Nanobody design against ENPP4

A phenylalanine on a helix of the target, human ENPP4 (UniProt Q9Y6X5), meets the nanobody's long CDR3 loop in a site otherwise rich in charged and polar side chains. All structures and binding outcomes here are computed predictions, not measurements.

Target sequence: LPPKLLLVSFDGFRADYLKNYEFPHLQNFIKEGVLVEHVKNVFITKTFPNHYSIVTGLYEESHGIVANSMYDAVTKKHFSDSNDKDPFWWNEAVPIWVTNQLQENRSSAAAMWPGTDVPIHDTISSYFMNYNSSVSFEERLNNITMWLNNSNPPVTFATLYWEEPDASGHKYGPEDKENMSRVLKKIDDLIGDLVQRLKMLGLWENLNVIITSDHGMTQCSQDRLINLDSCIDHSYYTLIDLSPVAAILPKINRTEVYNKLKNCSPHMNVYLKEDIPNRFYYQHNDRIQPIILVADEGWTIVLNESSQKLGDHGYDNSLPSMHPFLAAHGPAFHKGYKHSTINIVDIYPMMCHILGLKPHPNNGTFGHTKCLLVDQWCI

Starting nanobody: EVQLVESGGGVVQPGRSLRLSCAASGFTFSRYAMHWVRQAPGKGLEWIGNIYHSGSTYYNPSLKSLVTISRDDSTNTLYLQMNSLRAEDTAIYYCARDHWGEARTSFFDYWGKGTLVTVSS

Here is the predicted structure of the unmutated complex.
Amino acid sequence: LPPKLLLVSFDGFRADYLKNYEFPHLQNFIKEGVLVEHVKNVFITKTFPNHYSIVTGLYEESHGIVANSMYDAVTKKHFSDSNDKDPFWWNEAVPIWVTNQLQENRSSAAAMWPGTDVPIHDTISSYFMNYNSSVSFEERLNNITMWLNNSNPPVTFATLYWEEPDASGHKYGPEDKENMSRVLKKIDDLIGDLVQRLKMLGLWENLNVIITSDHGMTQCSQDRLINLDSCIDHSYYTLIDLSPVAAILPKINRTEVYNKLKNCSPHMNVYLKEDIPNRFYYQHNDRIQPIILVADEGWTIVLNESSQKLGDHGYDNSLPSMHPFLAAHGPAFHKGYKHSTINIVDIYPMMCHILGLKPHPNNGTFGHTKCLLVDQWCI
Amino acid sequence: EVQLVESGGGVVQPGRSLRLSCAASGFTFSRYAMHWVRQAPGKGLEWIGNIYHSGSTYYNPSLKSLVTISRDDSTNTLYLQMNSLRAEDTAIYYCARDHWGEARTSFFDYWGKGTLVTVSS
Repeated sequence: LPPKLLLVSFDGFRADYLKNYEFPHLQNFIKEGVLVEHVKNVFITKTFPNHYSIVTGLYEESHGIVANSMYDAVTKKHFSDSNDKDPFWWNEAVPIWVTNQLQENRSSAAAMWPGTDVPIHDTISSYFMNYNSSVSFEERLNNITMWLNNSNPPVTFATLYWEEPDASGHKYGPEDKENMSRVLKKIDDLIGDLVQRLKMLGLWENLNVIITSDHGMTQCSQDRLINLDSCIDHSYYTLIDLSPVAAILPKINRTEVYNKLKNCSPHMNVYLKEDIPNRFYYQHNDRIQPIILVADEGWTIVLNESSQKLGDHGYDNSLPSMHPFLAAHGPAFHKGYKHSTINIVDIYPMMCHILGLKPHPNNGTFGHTKCLLVDQWCI
Repeated sequence: EVQLVESGGGVVQPGRSLRLSCAASGFTFSRYAMHWVRQAPGKGLEWIGNIYHSGSTYYNPSLKSLVTISRDDSTNTLYLQMNSLRAEDTAIYYCARDHWGEARTSFFDYWGKGTLVTVSS
């Protein structure tokens, strides 16, 4: 009987929200399971790249989802939130739900996790929902629990994605305690409902549950704008992505574009692709543009206009504000154990271990997560 | 200030064609992907398609043969051509600006007020 795993993401759940706000339901979940206080995510600290890194164990340069906005100059294909279904973008890696459901007598199910409504290597999640932001958490949960409880072959790996607190973090900023407290209370209520539903359906005792996120959120301000149009004529380049990591495809000599940008703002780093810091692991993919601009935390790159965002993410992955957390509960996990830090790419080999799957080559280190697991000795 | 103003809606008979316009101001229109979205009475939002700054277009597969999106960067205008209209095409039609690098919170950062199209005999 293969073990079962439900992987849940609440988008944009910054690690320090746990200590700055009240989460009675999540804290009870943690008390009976494990907590990793900080997950060091991958650069750039954006939604699609980090969700794919969780399920592949790969840095963005290796799995090919290098941003939320991408352009391929050879095929002239565009990738964006509204245009994310072409397998071309996803096929540079094999996500865990594909590996799982190709095993004998196993299925995978998905409620809105990025990529699960795309046939990757001609394989789509056995049960899935097409992405639709207007579908309630309750409906997503009902589908996932129905599939976990009633499917043949059984669903052994399931994913569940929710857009908050990311949406509210962008709207209000993480420093807006009144609005964020209301938003985070609602999320805690959803976690309570999740646990209660699993208990009522008889799934709780034998299901491993991971609750995590892709990135955090930092405060933005109209006082912290970088006006790109003040530095360079837009006719010299094609803009592929804007903020906080701009992706620049030169129309003229790359060095000329670089020279026009390098002194644009003291609050922005300008990198030629080969000069991107090695610690980002963000260089060796053709989808990474020849020049990138990386704004300092809390700064917004704009095109001669104000910004609607009061919070943002995508910044340097060394920043604590960009880090999510991970909590887990189930037969594979210790009870009442707290761990300080793992890398987001470490989640994949841990999940493969729990499910008895052979991991594909990846960037994660199983040893970093073994202390979370009951079948492993910890130092 | 970013503004998007749709026009060209109205009552039209089934089987006819209609072209909607969206006038954009307050930003450099030529650098943004732009979208058309509609909402039929009592229904959720339905994405029609988009056009990138490159001129590349993508369409909802269910509507692909019925609609064409174009843009005129010299007049900052987005167009939606609809052919062979049916009663089910009755909806409020919105133009919207794509947001750079955002995912899964909202597809669009600015919306127009919409223009009503009623397909009725």

Numbering runs sequentially along each chain, not by an antibody scheme. At the start, binder Ala103 and Arg104 rest against target Phe48, and Arg104 forms salt bridges with target Asp81 and Asp84. CDR2 lies against target His78, while CDR1 reaches target Asp229 and His234. Every replacement is in the binder.

Round 1 puts aspartate in place of Ala33 in CDR1 and tyrosine in place of His99 in CDR3. Ala33 has no lasting target contact, and His99 only grazes target Asp81. Under this variant, interaction with the target is predicted to be disfavoured. Tyr99 rests against target Lys309, while Asp33 finds no partner. The contacts do not explain the loss, though a charge at 33 may unsettle the binder's own loops.

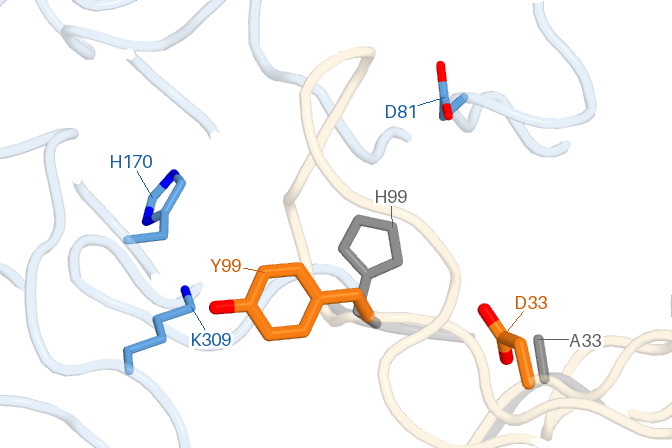
Tyrosine in place of His99 and aspartate in place of Ala33, with old side chains gray, new ones orange, and target Asp81, His170 and Lys309 blue. In every panel, a dashed line is a polar contact in that particular model; the discussion ignores those that don't recur across predictions.

Round 2 returns to the start and pairs serine in place of the noncontacting Ala33 with tyrosine in place of His99. The likely effect is that binding gets neither stronger nor weaker. Tyr99 again meets target Lys309, and Ser33 stays clear of the target. Only position 33 differs from round 1, which points to aspartate as the earlier problem.

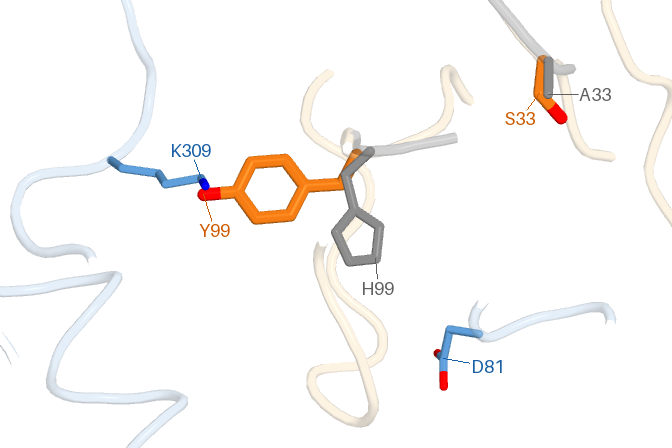
Tyrosine in place of His99 and serine in place of Ala33, with target Asp81 and Lys309.

Round 3 combines tyrosine in place of His99 with alanine in place of Ser106, a CDR3 residue without a regular target partner. This variant is predicted to bind about as tightly as the start. Tyr99 reaches target Lys309, Ala106 adds no contact, and binder Trp100 leaves target Asp241, so small changes may cancel.

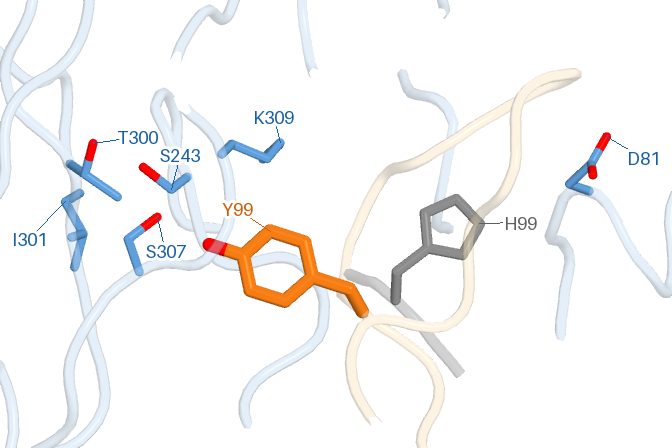
Tyrosine in place of His99, with target residues including Asp81, Ser307 and Lys309.

Round 4 tries only phenylalanine in place of His99, which brushes target Asp81. Interaction is expected to be unaffected, and the start remains the best design so far. Phe99 lies against target Lys309 as tyrosine does, suggesting that this contact alone is worth little.

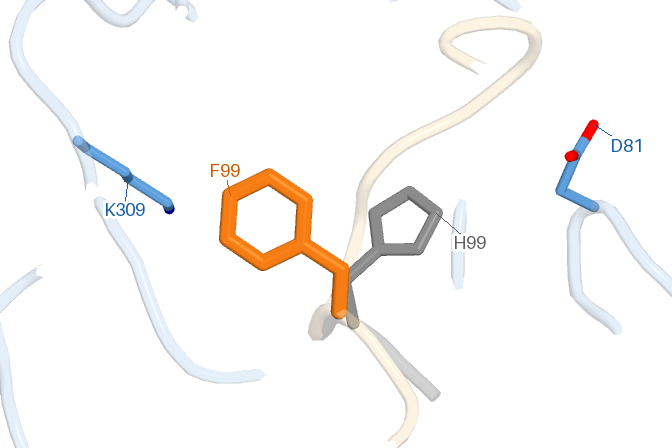
Phenylalanine in place of His99, with target Asp81 and Lys309.

Round 5 joins tyrosine in place of His99 with glutamate in place of Thr105, a CDR3 residue resting on target Ala167. The predicted effect is that binding gets slightly stronger, and both replacements are carried forward. Tyr99 touches target Leu242 and Lys309, binder Trp100 reaches target Leu303, and binder Asn50 hydrogen bonds to target Ser82. Glu105 keeps the Ala167 contact but sits near the like charge of target Glu163, so the gain may come from the loop settling differently.

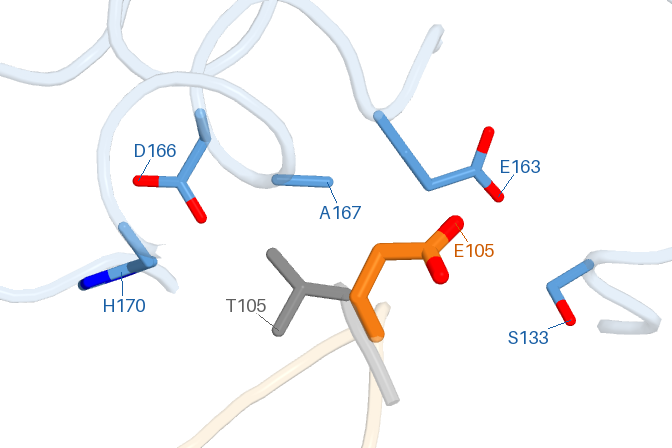
Glutamate in place of Thr105, with target Glu163, Asp166 and Ala167.

Round 6 puts glycine in place of Ala103, which nestles against target Thr47, Phe48 and Asn68, and threonine in place of Glu105, beside target Glu163 and Ala167. This variant is modelled to bind about as tightly as the best design so far and is not kept. Gly103 only skims its neighbours, while Thr105 hydrogen bonds to target Asp166. Relief of charge repulsion may offset the lost methyl packing.

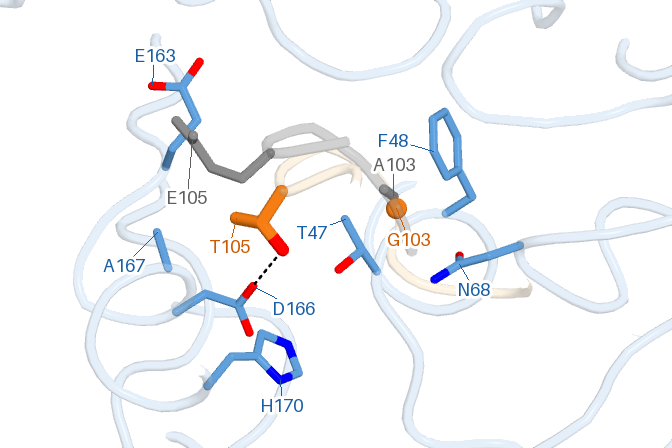
Glycine in place of Ala103 and threonine in place of Glu105, with target Thr47, Phe48, Asn68 and Asp166.

Round 7 revisits those contacts with proline in place of Ala103 and threonine in place of Glu105. Interaction is predicted to be slightly disfavoured. Pro103 keeps alanine's contacts and adds target Asp81, but the backbone of binder Gly101 loses its hydrogen bond to target Lys46, which pairs with binder Glu102 instead. Comparison with round 6 suggests that proline's rigid ring suits this loop less well.

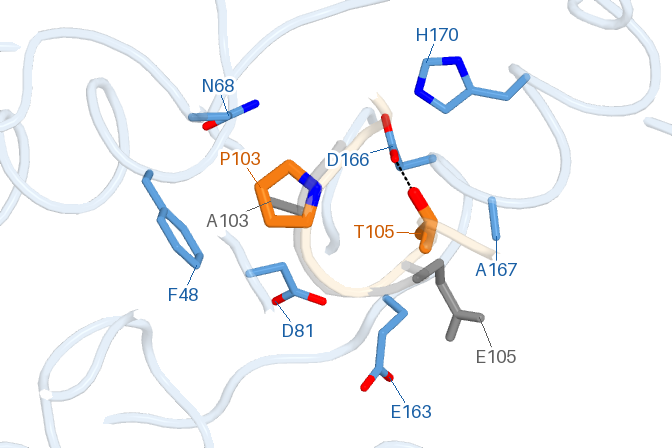
Proline in place of Ala103 and threonine in place of Glu105, with target Phe48, Asn68, Asp81 and Asp166.

Round 8 takes threonine in place of Glu105 with lysine in place of Arg31. This CDR1 arginine forms a salt bridge with target Asp229, hydrogen bonds to target Tyr237 and lies against target His234 and Leu303. The expected effect is slightly weaker binding. Lys31 keeps most of these neighbours but loses the salt bridge, plausibly because it lacks arginine's reach and broad charged tip. Thr105 simply rests on target Ala167.

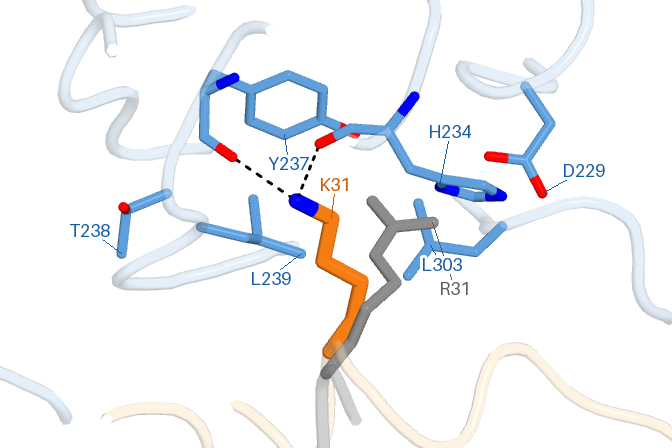
Lysine in place of Arg31, with target Asp229, His234, Tyr237 and Leu303.

Round 9 has threonine in place of Glu105 and histidine in place of Tyr52, a CDR2 residue that leans on target His78 and hydrogen bonds to target Ser80. This variant is computed to bind slightly less tightly than the best design so far. His52 still touches His78 but misses Ser80, and binder Ser54 and Tyr58 loosen their hold on His78. The shorter ring may weaken this whole cluster, though its effect is not isolated.

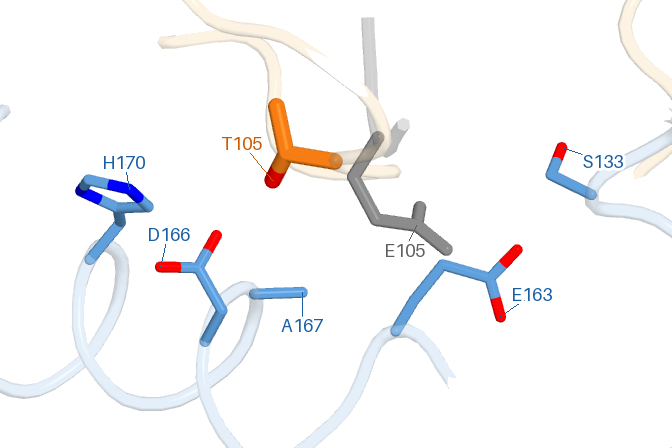
Threonine in place of Glu105, with target Glu163, Asp166 and Ala167.

Round 10 puts aspartate in place of Ser30 in CDR1, threonine in place of Ser54 and aspartate in place of Gly55 in CDR2, and histidine in place of Asp98 and threonine in place of Glu105 in CDR3. Ser54 hydrogen bonds to target His78 and Glu105 touches target Ala167; the others lack lasting contacts. Under this variant, interaction is predicted to be favoured, and it becomes the best design so far.

Asp30 hydrogen bonds to target His234, and binder Thr28 to target Asp229. Thr54 keeps serine's bond and adds packing against target Tyr71 and His78. His98 grazes target Ser80 and Ser82, and Asp55 has no partner. Added contacts and a less acidic CDR3 near the target's carboxylates may both help, but no single replacement can take the credit.

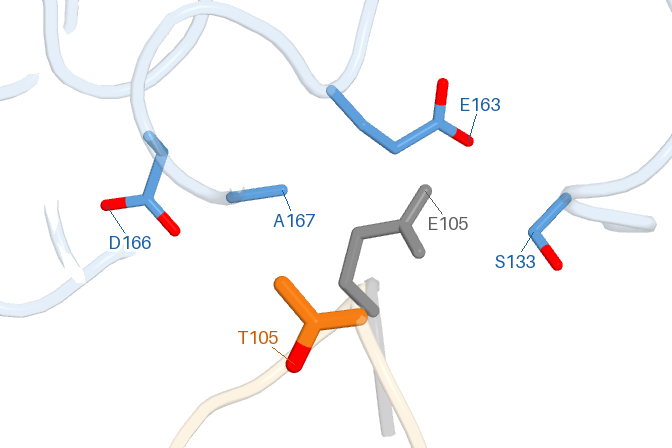
Threonine in place of Glu105, with target Ser133, Glu163, Asp166 and Ala167.

Round 11 tries aspartate in place of Thr28 and serine in place of Asp30. Both old residues contact target His234, and Thr28 also bonds to target Asp229. The likely effect, as modelled, is that binding gets slightly weaker. Both new residues merely brush His234, and their predecessors' hydrogen bonds are gone. Aspartate at 28 may be a poor neighbour for the target's Asp229.

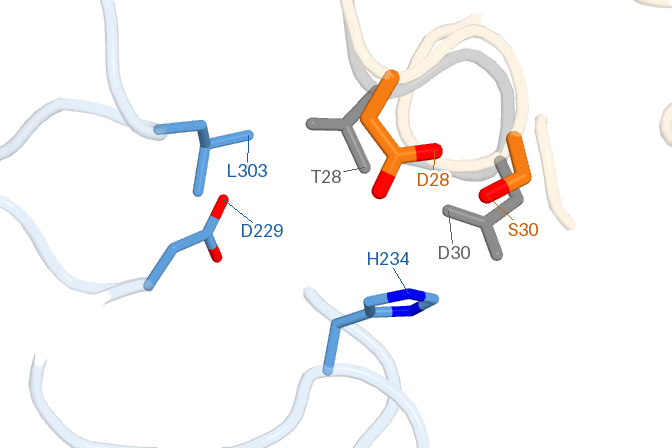
Aspartate in place of Thr28 and serine in place of Asp30, with target Asp229, His234 and Leu303.

Round 12 tests histidine in place of Asp30, the hydrogen bond partner of target His234. This variant is predicted to bind slightly less tightly than the best design so far. His30 settles against His234, while binder Thr28 loses hold of both that residue and target Asp229. The larger ring may crowd Thr28 out.

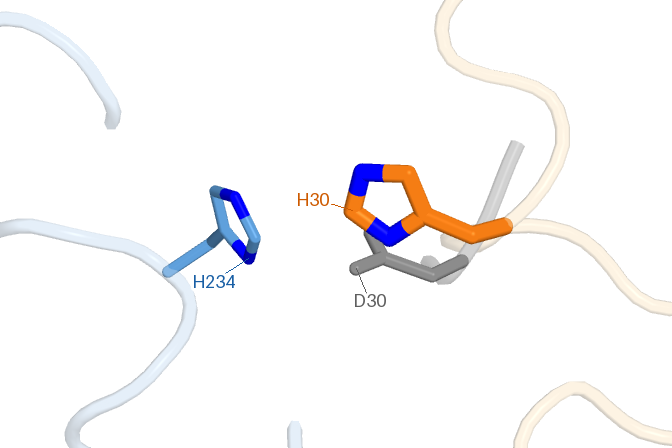
Histidine in place of Asp30, with target His234.

Round 13 puts serine in place of Tyr58 and tyrosine in place of His98. Tyr58, in CDR2, hydrogen bonds to the backbone of target His78 and lies against target His78 and Asn83, while His98 skims target Ser80 and Ser82. Interaction is predicted to be strongly disfavoured. Ser58 bonds to Asn83 but no longer reaches His78, Tyr98 only grazes target Asp81, and binder Thr28 loses its contacts. Removing the ring at 58 is the likelier cause, though bulk at 98 may contribute.

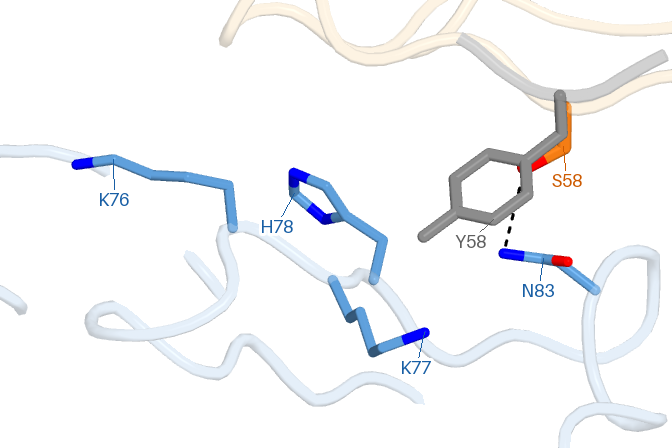
Serine in place of Tyr58, with target Lys76, Lys77, His78 and Asn83.

Round 14 brings aspartate in place of Thr54, lysine in place of Ser106 and alanine in place of Phe107. Thr54 contacts target Tyr71 and His78, Ser106 has no partner, and Phe107 in CDR3 covers target Asp81 and Ser82. The predicted effect is slightly stronger binding, and all three are kept. Asp54 still bonds to His78, Lys106 hydrogen bonds to target Gln308, and binder framework residue Trp47 meets Ser82, which Ala107 scarcely reaches. These contacts may together outweigh the hydrogen bonds lost by binder Thr28 and Asp30.

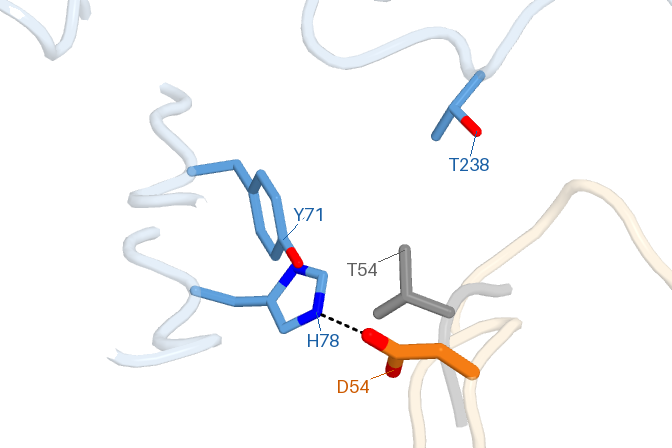
Aspartate in place of Thr54, with target Tyr71, His78 and Thr238.

Round 15 puts serine in place of Asp30, now only brushing target His234, and isoleucine in place of Tyr99, which rests on target Lys309. This variant is expected to bind about as tightly as the best design so far and is not adopted. Neither new residue holds a target contact, but binder Trp100 and Gly101 gain hydrogen bonds to target Leu239 and Asp241, respectively, which may compensate.

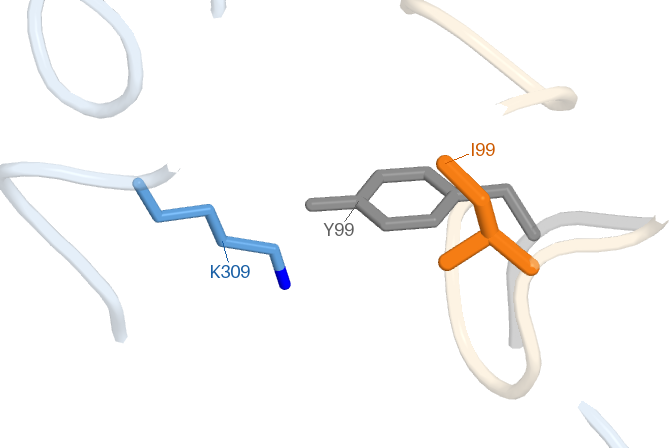
Isoleucine in place of Tyr99, with target Lys309.

The best design overall comes from round 14. It differs from the start by Asp30, Asp54, Asp55, His98, Tyr99, Lys106 and Ala107, and is predicted to bind far better, through a confidently modelled interface.

Final nanobody: EVQLVESGGGVVQPGRSLRLSCAASGFTFDRYAMHWVRQAPGKGLEWIGNIYHDDSTYYNPSLKSLVTISRDDSTNTLYLQMNSLRAEDTAIYYCARHYWGEARTKAFDYWGKGTLVTVSS

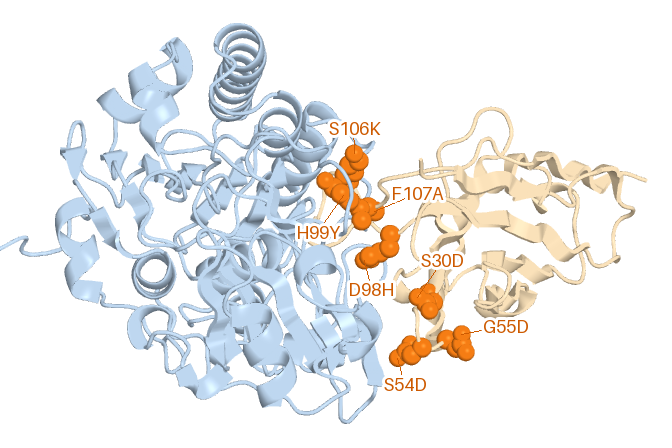
The whole final complex, with the target pale blue, the binder pale orange and side chains that differ from the start as orange spheres.

The predictions favour a binder with tyrosines at 52 and 58, whose rings and hydroxyls engage target His78, Ser80 and Asn83, and a short hydrogen bonding side chain at 54. In CDR1 they favour arginine at 31 opposite target Asp229 and threonine at 28 against target His234. In CDR3, a small residue at 103 suits target Phe48. Binder Trp100 on the target's leucines, Arg104 against target Asp81 and Asp84, and Arg97 against target Glu305 also carry the modelled interface, although no round replaces them.

Binder position 99 tolerates varied side chains, 105 accepts threonine or glutamate, and lysine at 106 with alanine at 107 belongs to a favourable combination. The predictions argue against aspartate at 28 or 33, histidine at 30, proline at 103 and shorter side chains at 31 or 52, and most strongly against serine at 58 combined with tyrosine at 98.